Reading the interface of a minibinder against a RatA family toxin

The target is a bacterial RatA family toxin from a type II toxin-antitoxin system.

Target sequence: MAHYQTKRTLPYTQKFMYELVADVAHYPDFLPWCHKLSIMTQEAHTMTTEMHIQKGGFGECVHTMITLDPPRKIAIALAPEAPKKSLISVLDGVWTFAVCPDNPMHTCVHFDITVKLDSIIVNALLGQVFSGVALDMVDAFEERARVMSQSYQP

The site includes a strand and loop running from target K55 to C61, a helical face bearing I121, V122, L125, L126, V129 and V133, and loop residues including W33, K85, L87, D118 and S119. The binder has 64 residues. It lays a short strand beside target G59 and its third helix along the helical face.

Starting binder: SSREEMLELLKEVGIFMSDEFFDEVYDEVLKRNGGSLEGMSEEELLERAKEVIAERLVYDIQNN

Folding the sequences together gives this model.
């Protein structure tokens, strides 16, 4: 079982950061491992997705359930109807967005993720690189925020 | 065959790859087991394949 968490103070509003992370359909545009993402169902505060991840000649389809608590929280887990057996046996991700006490135009972002793979040996191997992979993902979101914050709406 | 069985087991767990990459995975599993996979259970066959895949993935991550 691999676990990673981080906190970052970012110079963007709570609403901006929440909406950027909630916009899952655009994940393939900037997340390095995400080849494709389809929203399968969507309701007021939940959605399910089919995410195709690809790296190093391998691909895997991950089915997720995303729970939305705007503008404060986004939770990500394996969908209950996911294929019977997959390489990923546990996925628990939580984004929280808090208005920074020192500057109300800034956001304190907390990301916490736990992943378990269906193999003791495979978990040990990926545990060696997991924090780096998770960091790269968070860095990609931060870079996306920088790019999107510089866009003008016509 | 053991090769066909391994391929089907990987598909069942949602792992996919090119034929060329699968051949590399299969050949490595075969090599690690002395050139024969006879008598290996489905569970063991799948686990050996997952180990090779994970090692290749870790290598790729480390070399970008």
């Amino acid at each position: 079982m691999a676990h990673y968490q981080t906190k970052r103070t970012l110079p963007y509003t709570q609403k901006f950061m929440y909406e950027l992370v909630a916009d899952v359909a655009h994940y393939p545009d900037f997340l390095p491992w995400c080849h494709k993402l389809s929203i399968m169902t969507q309701e007021a505060h939940t959605m399910t997705t089919e995410m195709h991840i690809q790296k190093g000649g391998f691909g895997e389809c991950v089915h997720t359930m995303i729970t939305l608590d705007p503008p404060r929280k986004i939770a990500i887990a394996l969908a209950p109807e996911a294929p019977k057996k997959s390489l990923i046996s546990v996925l628990d991700g939580v984004w929280t967005f808090a208005v920074c006490p020192d500057n109300p135009m800034h956001t304190c972002v907390h990301f916490d993720i736990t992943v378990k793979l269906d193999s003791i040996i495979v978990n040990a191997l990926l545990g060696q690189v997991f924090s780096g992979v998770a960091l790269d993902m968070v860095d990609a979101f931060e870079e996306r925020a920088r790019v999107m914050s510089q866009s003008y709406q016509p | 065959s053991s090769r066909e069985e391994m391929l089907e087991l990987l598909k069942e767990v949602g792992i996919f790859m090119s034929d060329e990459f699968f051949d590399e995975v299969y050949d490595e599993v075969l090599k690690r087991n002395g050139g024969s996979l006879e008598g290996m259970s489905e569970e063991e066959l799948l686990e050996r394949a997952k180990e090779v895949i994970a090692e290749r993935l870790v290598y790729d991550i480390q070399n970008n």

All structures and effects here come from computation, with no experiment behind them. Each design mutates the binder of the best design so far and is compared with it.

The first design, V13E + A54L, is expected to hurt. Originally, binder V13 touches target K85, and A54 in the third helix sits against target V122 and L125. The mutant has no reliable modelled pose. Leucine may crowd a space suited to alanine, but the new charge at 13 could also be responsible.

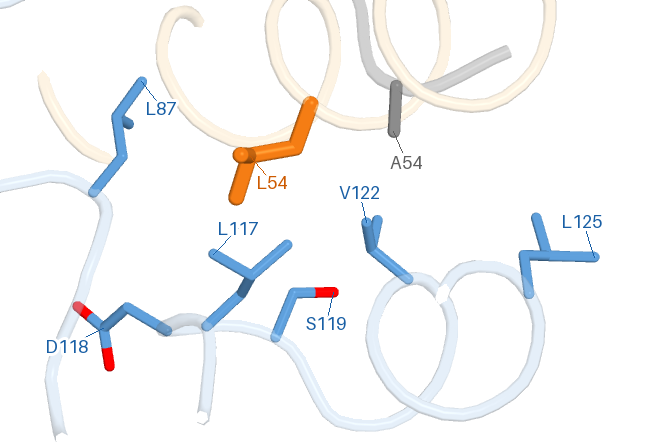
A54L near target V122 and L125, with the old side chain gray, the new one orange and target residues blue. These views use one predicted model apiece and draw its polar contacts as dashes; the text follows the consensus of the predictions, so the two can differ.

M17Q is also expected to hurt. Binder M17 reaches from the strand to target F58, and with glutamine the complex cannot be modelled with confidence. A polar amide is probably a poor substitute for a greasy side chain beside that ring.

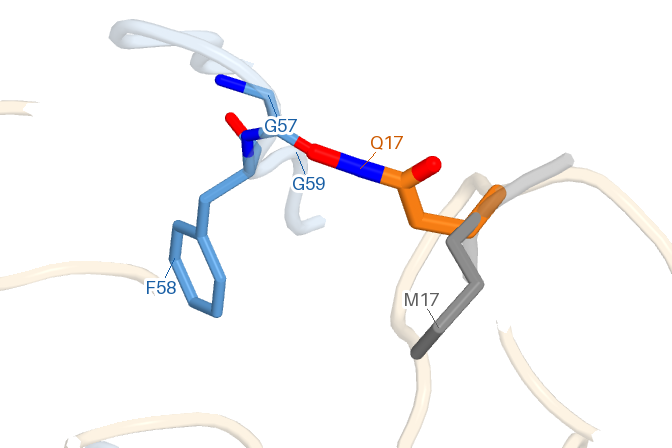
M17Q beside target G57, F58 and G59.

V13A + S18T should make little difference. Alanine keeps the contact with target K85. In the binder's loop, S18 only grazes target G57, whereas T18 forms a backbone hydrogen bond with it, and binder I15 now reaches target F58. These additions bring no clear gain, so the starting design stays.

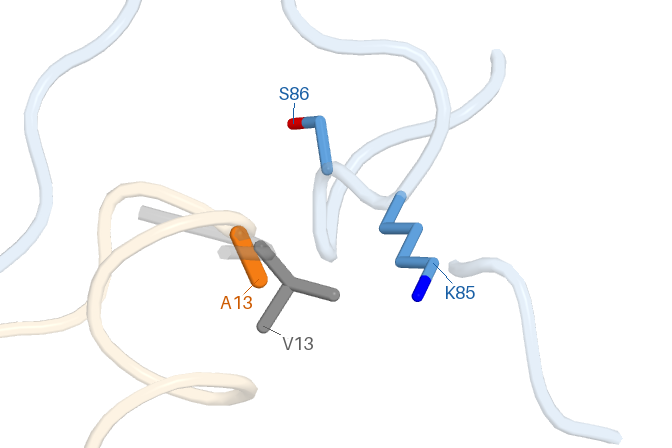
V13A beside target K85 and S86.

With V13N + L57G, the design is expected to suffer badly. The original side chains touch target K85 (from 13) and K55 and F58 (from 57), and no dependable pose remains. Glycine removes a hydrophobic side chain and tends to destabilize helices, making it a plausible culprit, though V13N is not tested separately.

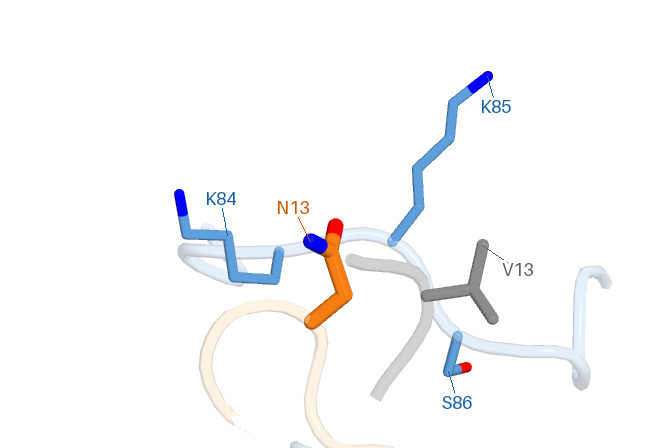
V13N near target K84, K85 and S86.

D60E is predicted to be neutral. Binder D60, late in the third helix, forms a salt bridge with target K55 and touches G56. The longer glutamate keeps only the G56 contact, which suggests that the bridge contributes little.

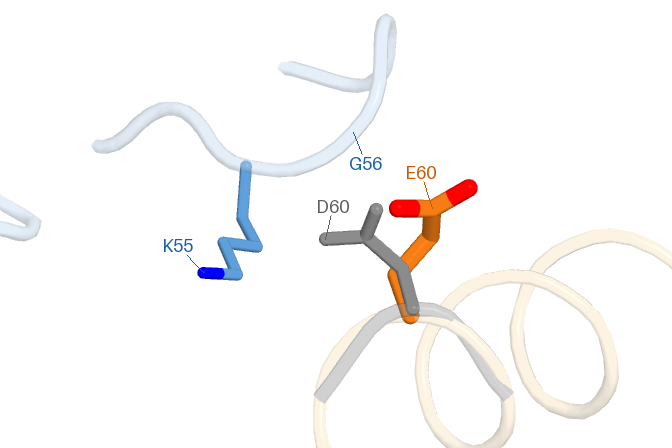
D60E near target K55 and G56.

M17L + R56Y is expected to help a great deal. Leucine retains methionine's contact with target F58, while Y56 in the third helix gives up the contact arginine had with that ring. Binder I15 now meets F58, and S18 settles against target G57 with a backbone hydrogen bond, although binder F16 loses its packing against target G59 and E60. Leucine may seat the strand better, but neither mutation can take the credit alone. This becomes the best design so far, and both mutations carry forward.

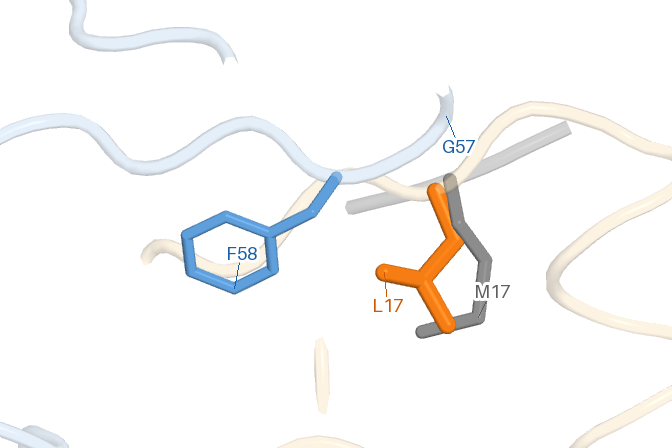
M17L beside target G57 and F58.

No real change is expected from E43F. Binder E43, in the third helix, only brushes target K85, and phenylalanine finds no lasting partner. Binder K50 also loses a hydrogen bond to the K85 backbone, at no evident cost.

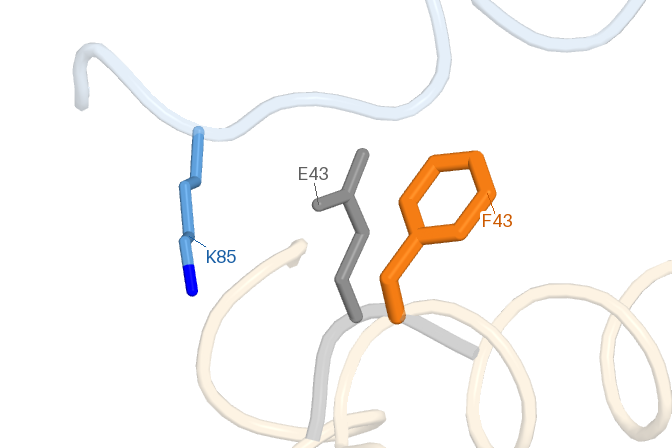
E43F near target K85.

F16K likewise leaves the prediction about where it was. Both residues hydrogen bond to target G59 through the backbone, which probably explains why such different side chains serve. Elsewhere, the bond from binder K50 to target K85 disappears, but so does a close approach between two negative charges, binder E47 and target D118.

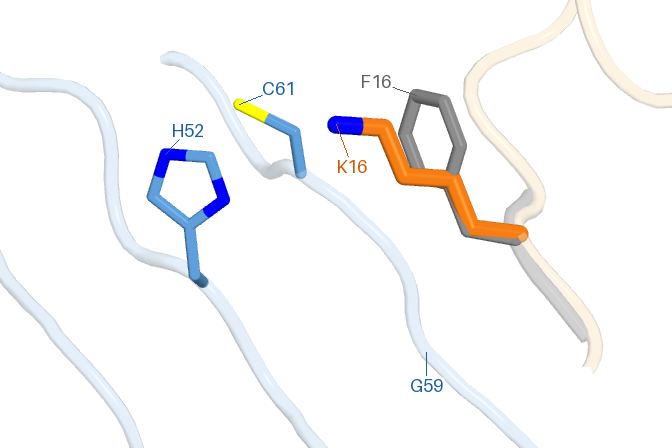
F16K with target H52, G59 and C61.

F21D + E51K is expected to do serious harm. Binder F21, in the second helix, covers target G57 and F58, while E51 in the third lies against target I121. The mutant yields no trustworthy pose. Putting a small charged group beside F58 seems costly, though the charge reversal at 51 may contribute.

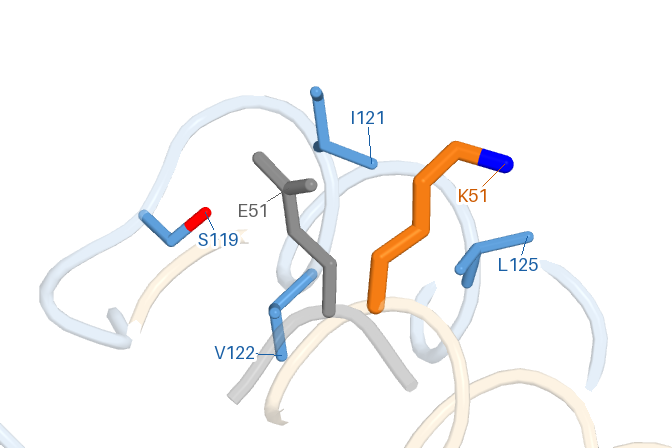
E51K near target S119, I121, V122 and L125.

L17F should hurt severely. Leucine rests against target F58, whereas phenylalanine only skims G57 and F58. Binder F16 regains contact with target G59 and E60, but S18 loses its packing against G57. Being hydrophobic is apparently not enough at 17, and the rigid ring may simply be the wrong shape.

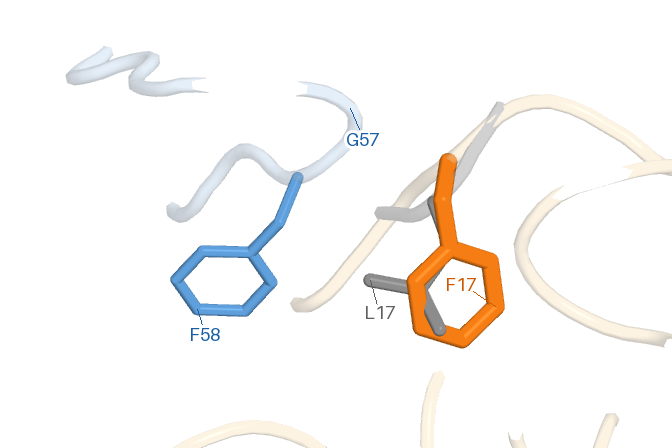
L17F beside target G57 and F58.

A large loss is expected for F16Y + F21T. Tyrosine preserves the backbone bond to target G59, but threonine at 21 touches only G57, where phenylalanine also reached F58. Since position 16 accepts even lysine, the lost ring at 21 is the likelier cause.

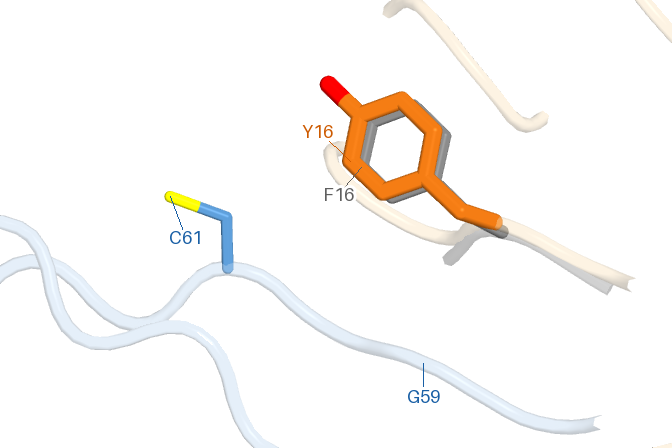
F16Y near target G59 and C61.

S36H + V58A is expected neither to help nor to hurt. Binder loop position 36 makes no sustained target contact with either residue. Binder V58 lies against target L125 and V129, while alanine makes only faint contact with those and L126. Binder K50 gains packing against target D118. This part of the helix seems to tolerate a smaller side chain.

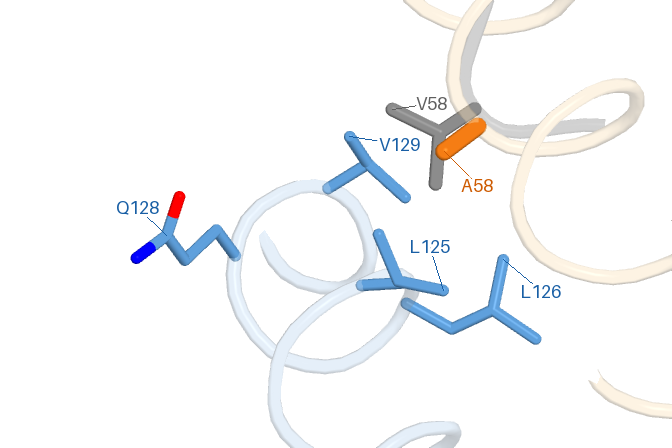
V58A facing target L125, L126, Q128 and V129.

For E47L, the predicted effect is negligible. Glutamate in the third helix hydrogen bonds to target S119 but sits near the negative D118. Leucine drops both interactions and just grazes S119, while binder K50 gains packing against D118. The lost bond and the relieved repulsion may cancel.

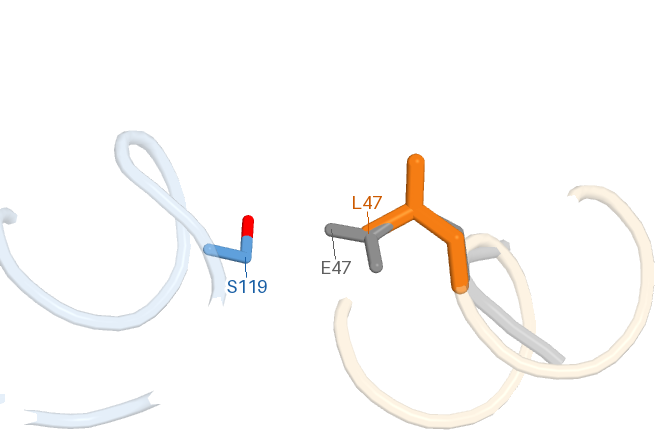
E47L near target S119.

F21S + E51L is expected to hurt considerably. Serine still touches target G57 and F58, and leucine still touches target I121. However, binder S18 loses its packing against G57, and K50 loses target L87. Serine presumably buries far less surface than phenylalanine even with the same neighbors, though E51L could share the blame.

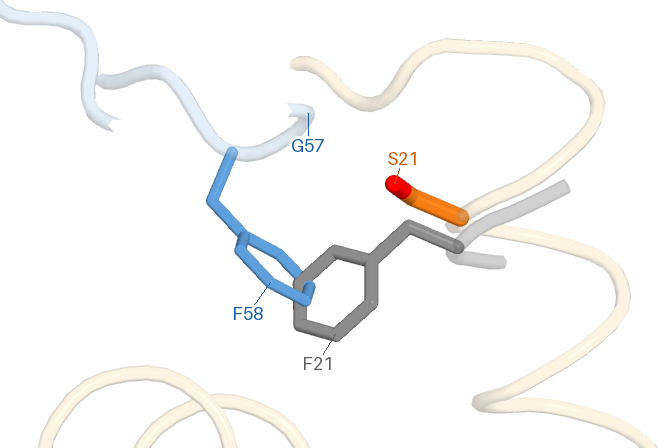
F21S beside target G57 and F58.

F16W + S18F is also expected to hurt badly. Both positions keep their backbone bonds, to target G59 and G57 respectively. Tryptophan adds contacts with target Q54 and G59, and F18 lies against G57 as serine did. Binder K50 trades packing against target L87 for D118. The contacts do not clearly explain so large a loss.

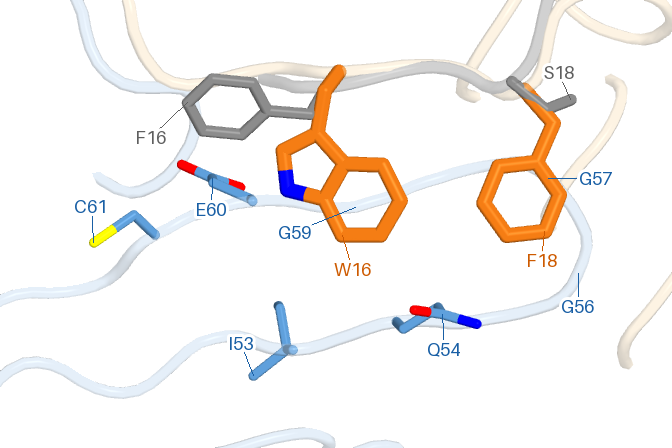
F16W + S18F along target Q54, G57, G59 and their neighbors.

On its own, F21W is expected to help. Tryptophan covers the same target residues as phenylalanine, G57 and F58, and binder I61 gains a contact with target K55. Glycine leaves its backbone exposed to a flat ring, and the broader indole probably covers this surface more fully. F21W joins M17L and R56Y in the best design so far.

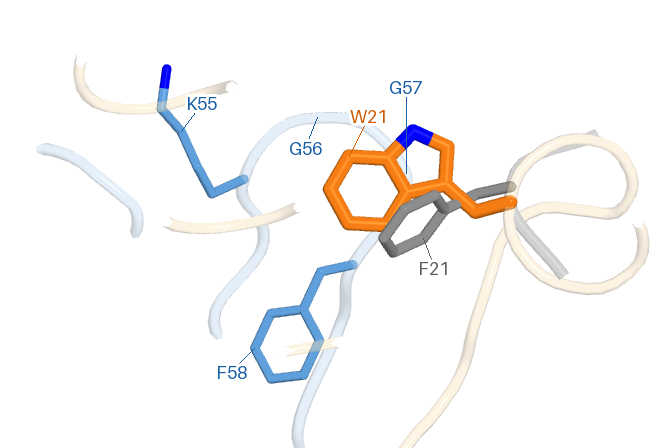
F21W beside target K55, G56, G57 and F58.

L46Y looks like an even trade in the prediction. In the third helix, tyrosine turns leucine's glancing contact with target K85 into a fuller one. Binder W21 gains target G56, and K50 bonds to the backbone of target D118. Against that, binder V13 loses its hydrogen bond and packing with target S86, and E43 loses a salt bridge to K85. The mutation is not kept.

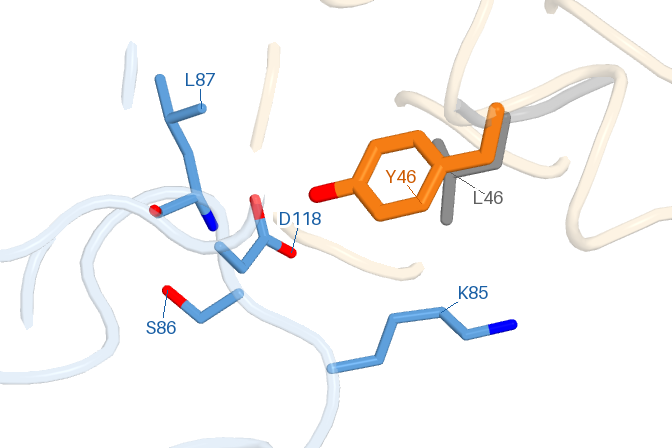
L46Y near target K85, S86, L87 and D118.

W21R + E51N is expected to be a major setback. Arginine still touches target G57 and F58 and adds a hydrogen bond to the G56 backbone, while asparagine swaps contact with target I121 for a bond to S119. Binder Y56 gains F58, but I15 loses it, A54 loses target L125, and V13 loses its bond to target S86. The new polar contacts apparently cannot replace the lost nonpolar packing.

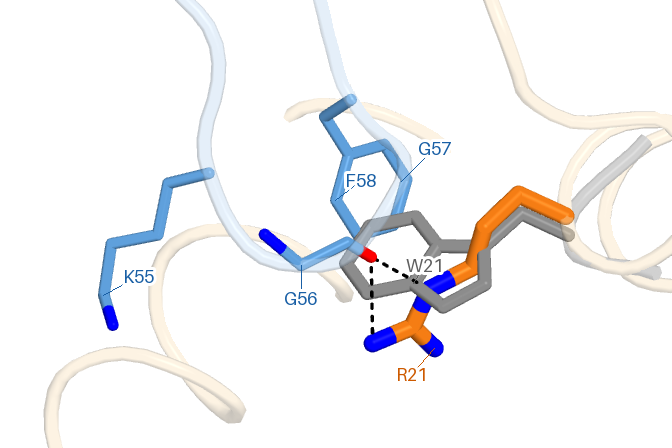
W21R beside target K55, G56, G57 and F58.

L17M + W21H should hurt heavily too. Both new residues still touch target F58, and histidine keeps contact with G57 and bonds to its backbone. Binder V25 and Y56 gain contact with F58, while I15 loses it and V13 loses target S86. A smaller, more polar ring at 21 and the return of flexible methionine could each contribute.

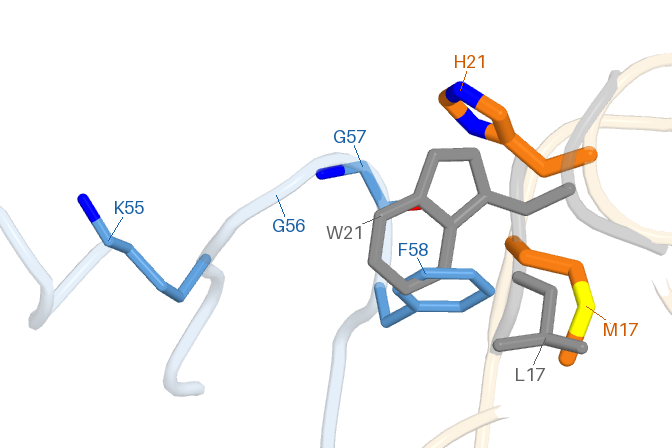
L17M + W21H beside target K55, G56, G57 and F58.

The best design overall is M17L + F21W + R56Y. It is predicted to be far better than the start, with a confidently modelled interface, although whether it really binds is unknown.

Final binder: SSREEMLELLKEVGIFLSDEWFDEVYDEVLKRNGGSLEGMSEEELLERAKEVIAEYLVYDIQNN

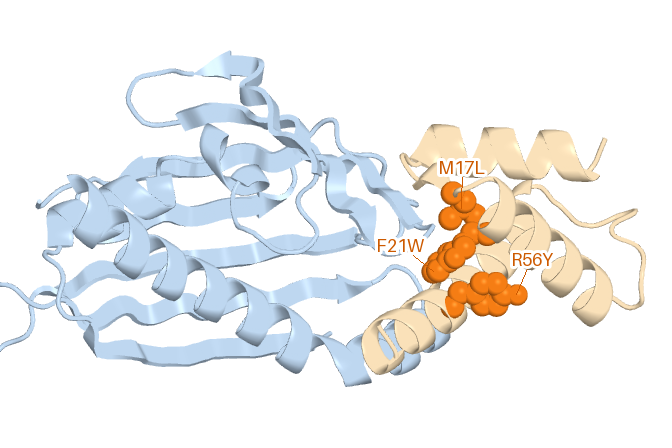
The final complex, with the target pale blue, the binder pale orange and the side chains that differ from the start as orange spheres.

Above all, the predictions favor a close hydrophobic fit around target G57 and F58, supplied by binder I15, L17, W21, I53 and L57. Position 21 does best with a large aromatic. Every design with a small or polar residue there fares much worse, though each also carries a second mutation. At 17 the predictions favor leucine, introduced together with Y56, and argue against glutamine and phenylalanine.

Backbone bonds from binder 14, 16 and 18 to target C61, G59 and G57 align the strand. Position 16 can take lysine, but large aromatics at both 16 and 18 are best avoided. Along the third helix, binder A54, L57, V58 and I61 meet the target's nonpolar helical face and W33. The cautious choice is to keep 54 small and 57 hydrophobic, while 58 appears able to shrink. Single changes at the more peripheral positions 43, 46, 47 and 60 matter little, and the predictions give no reason to trade packing around target F58 for extra hydrogen bonds.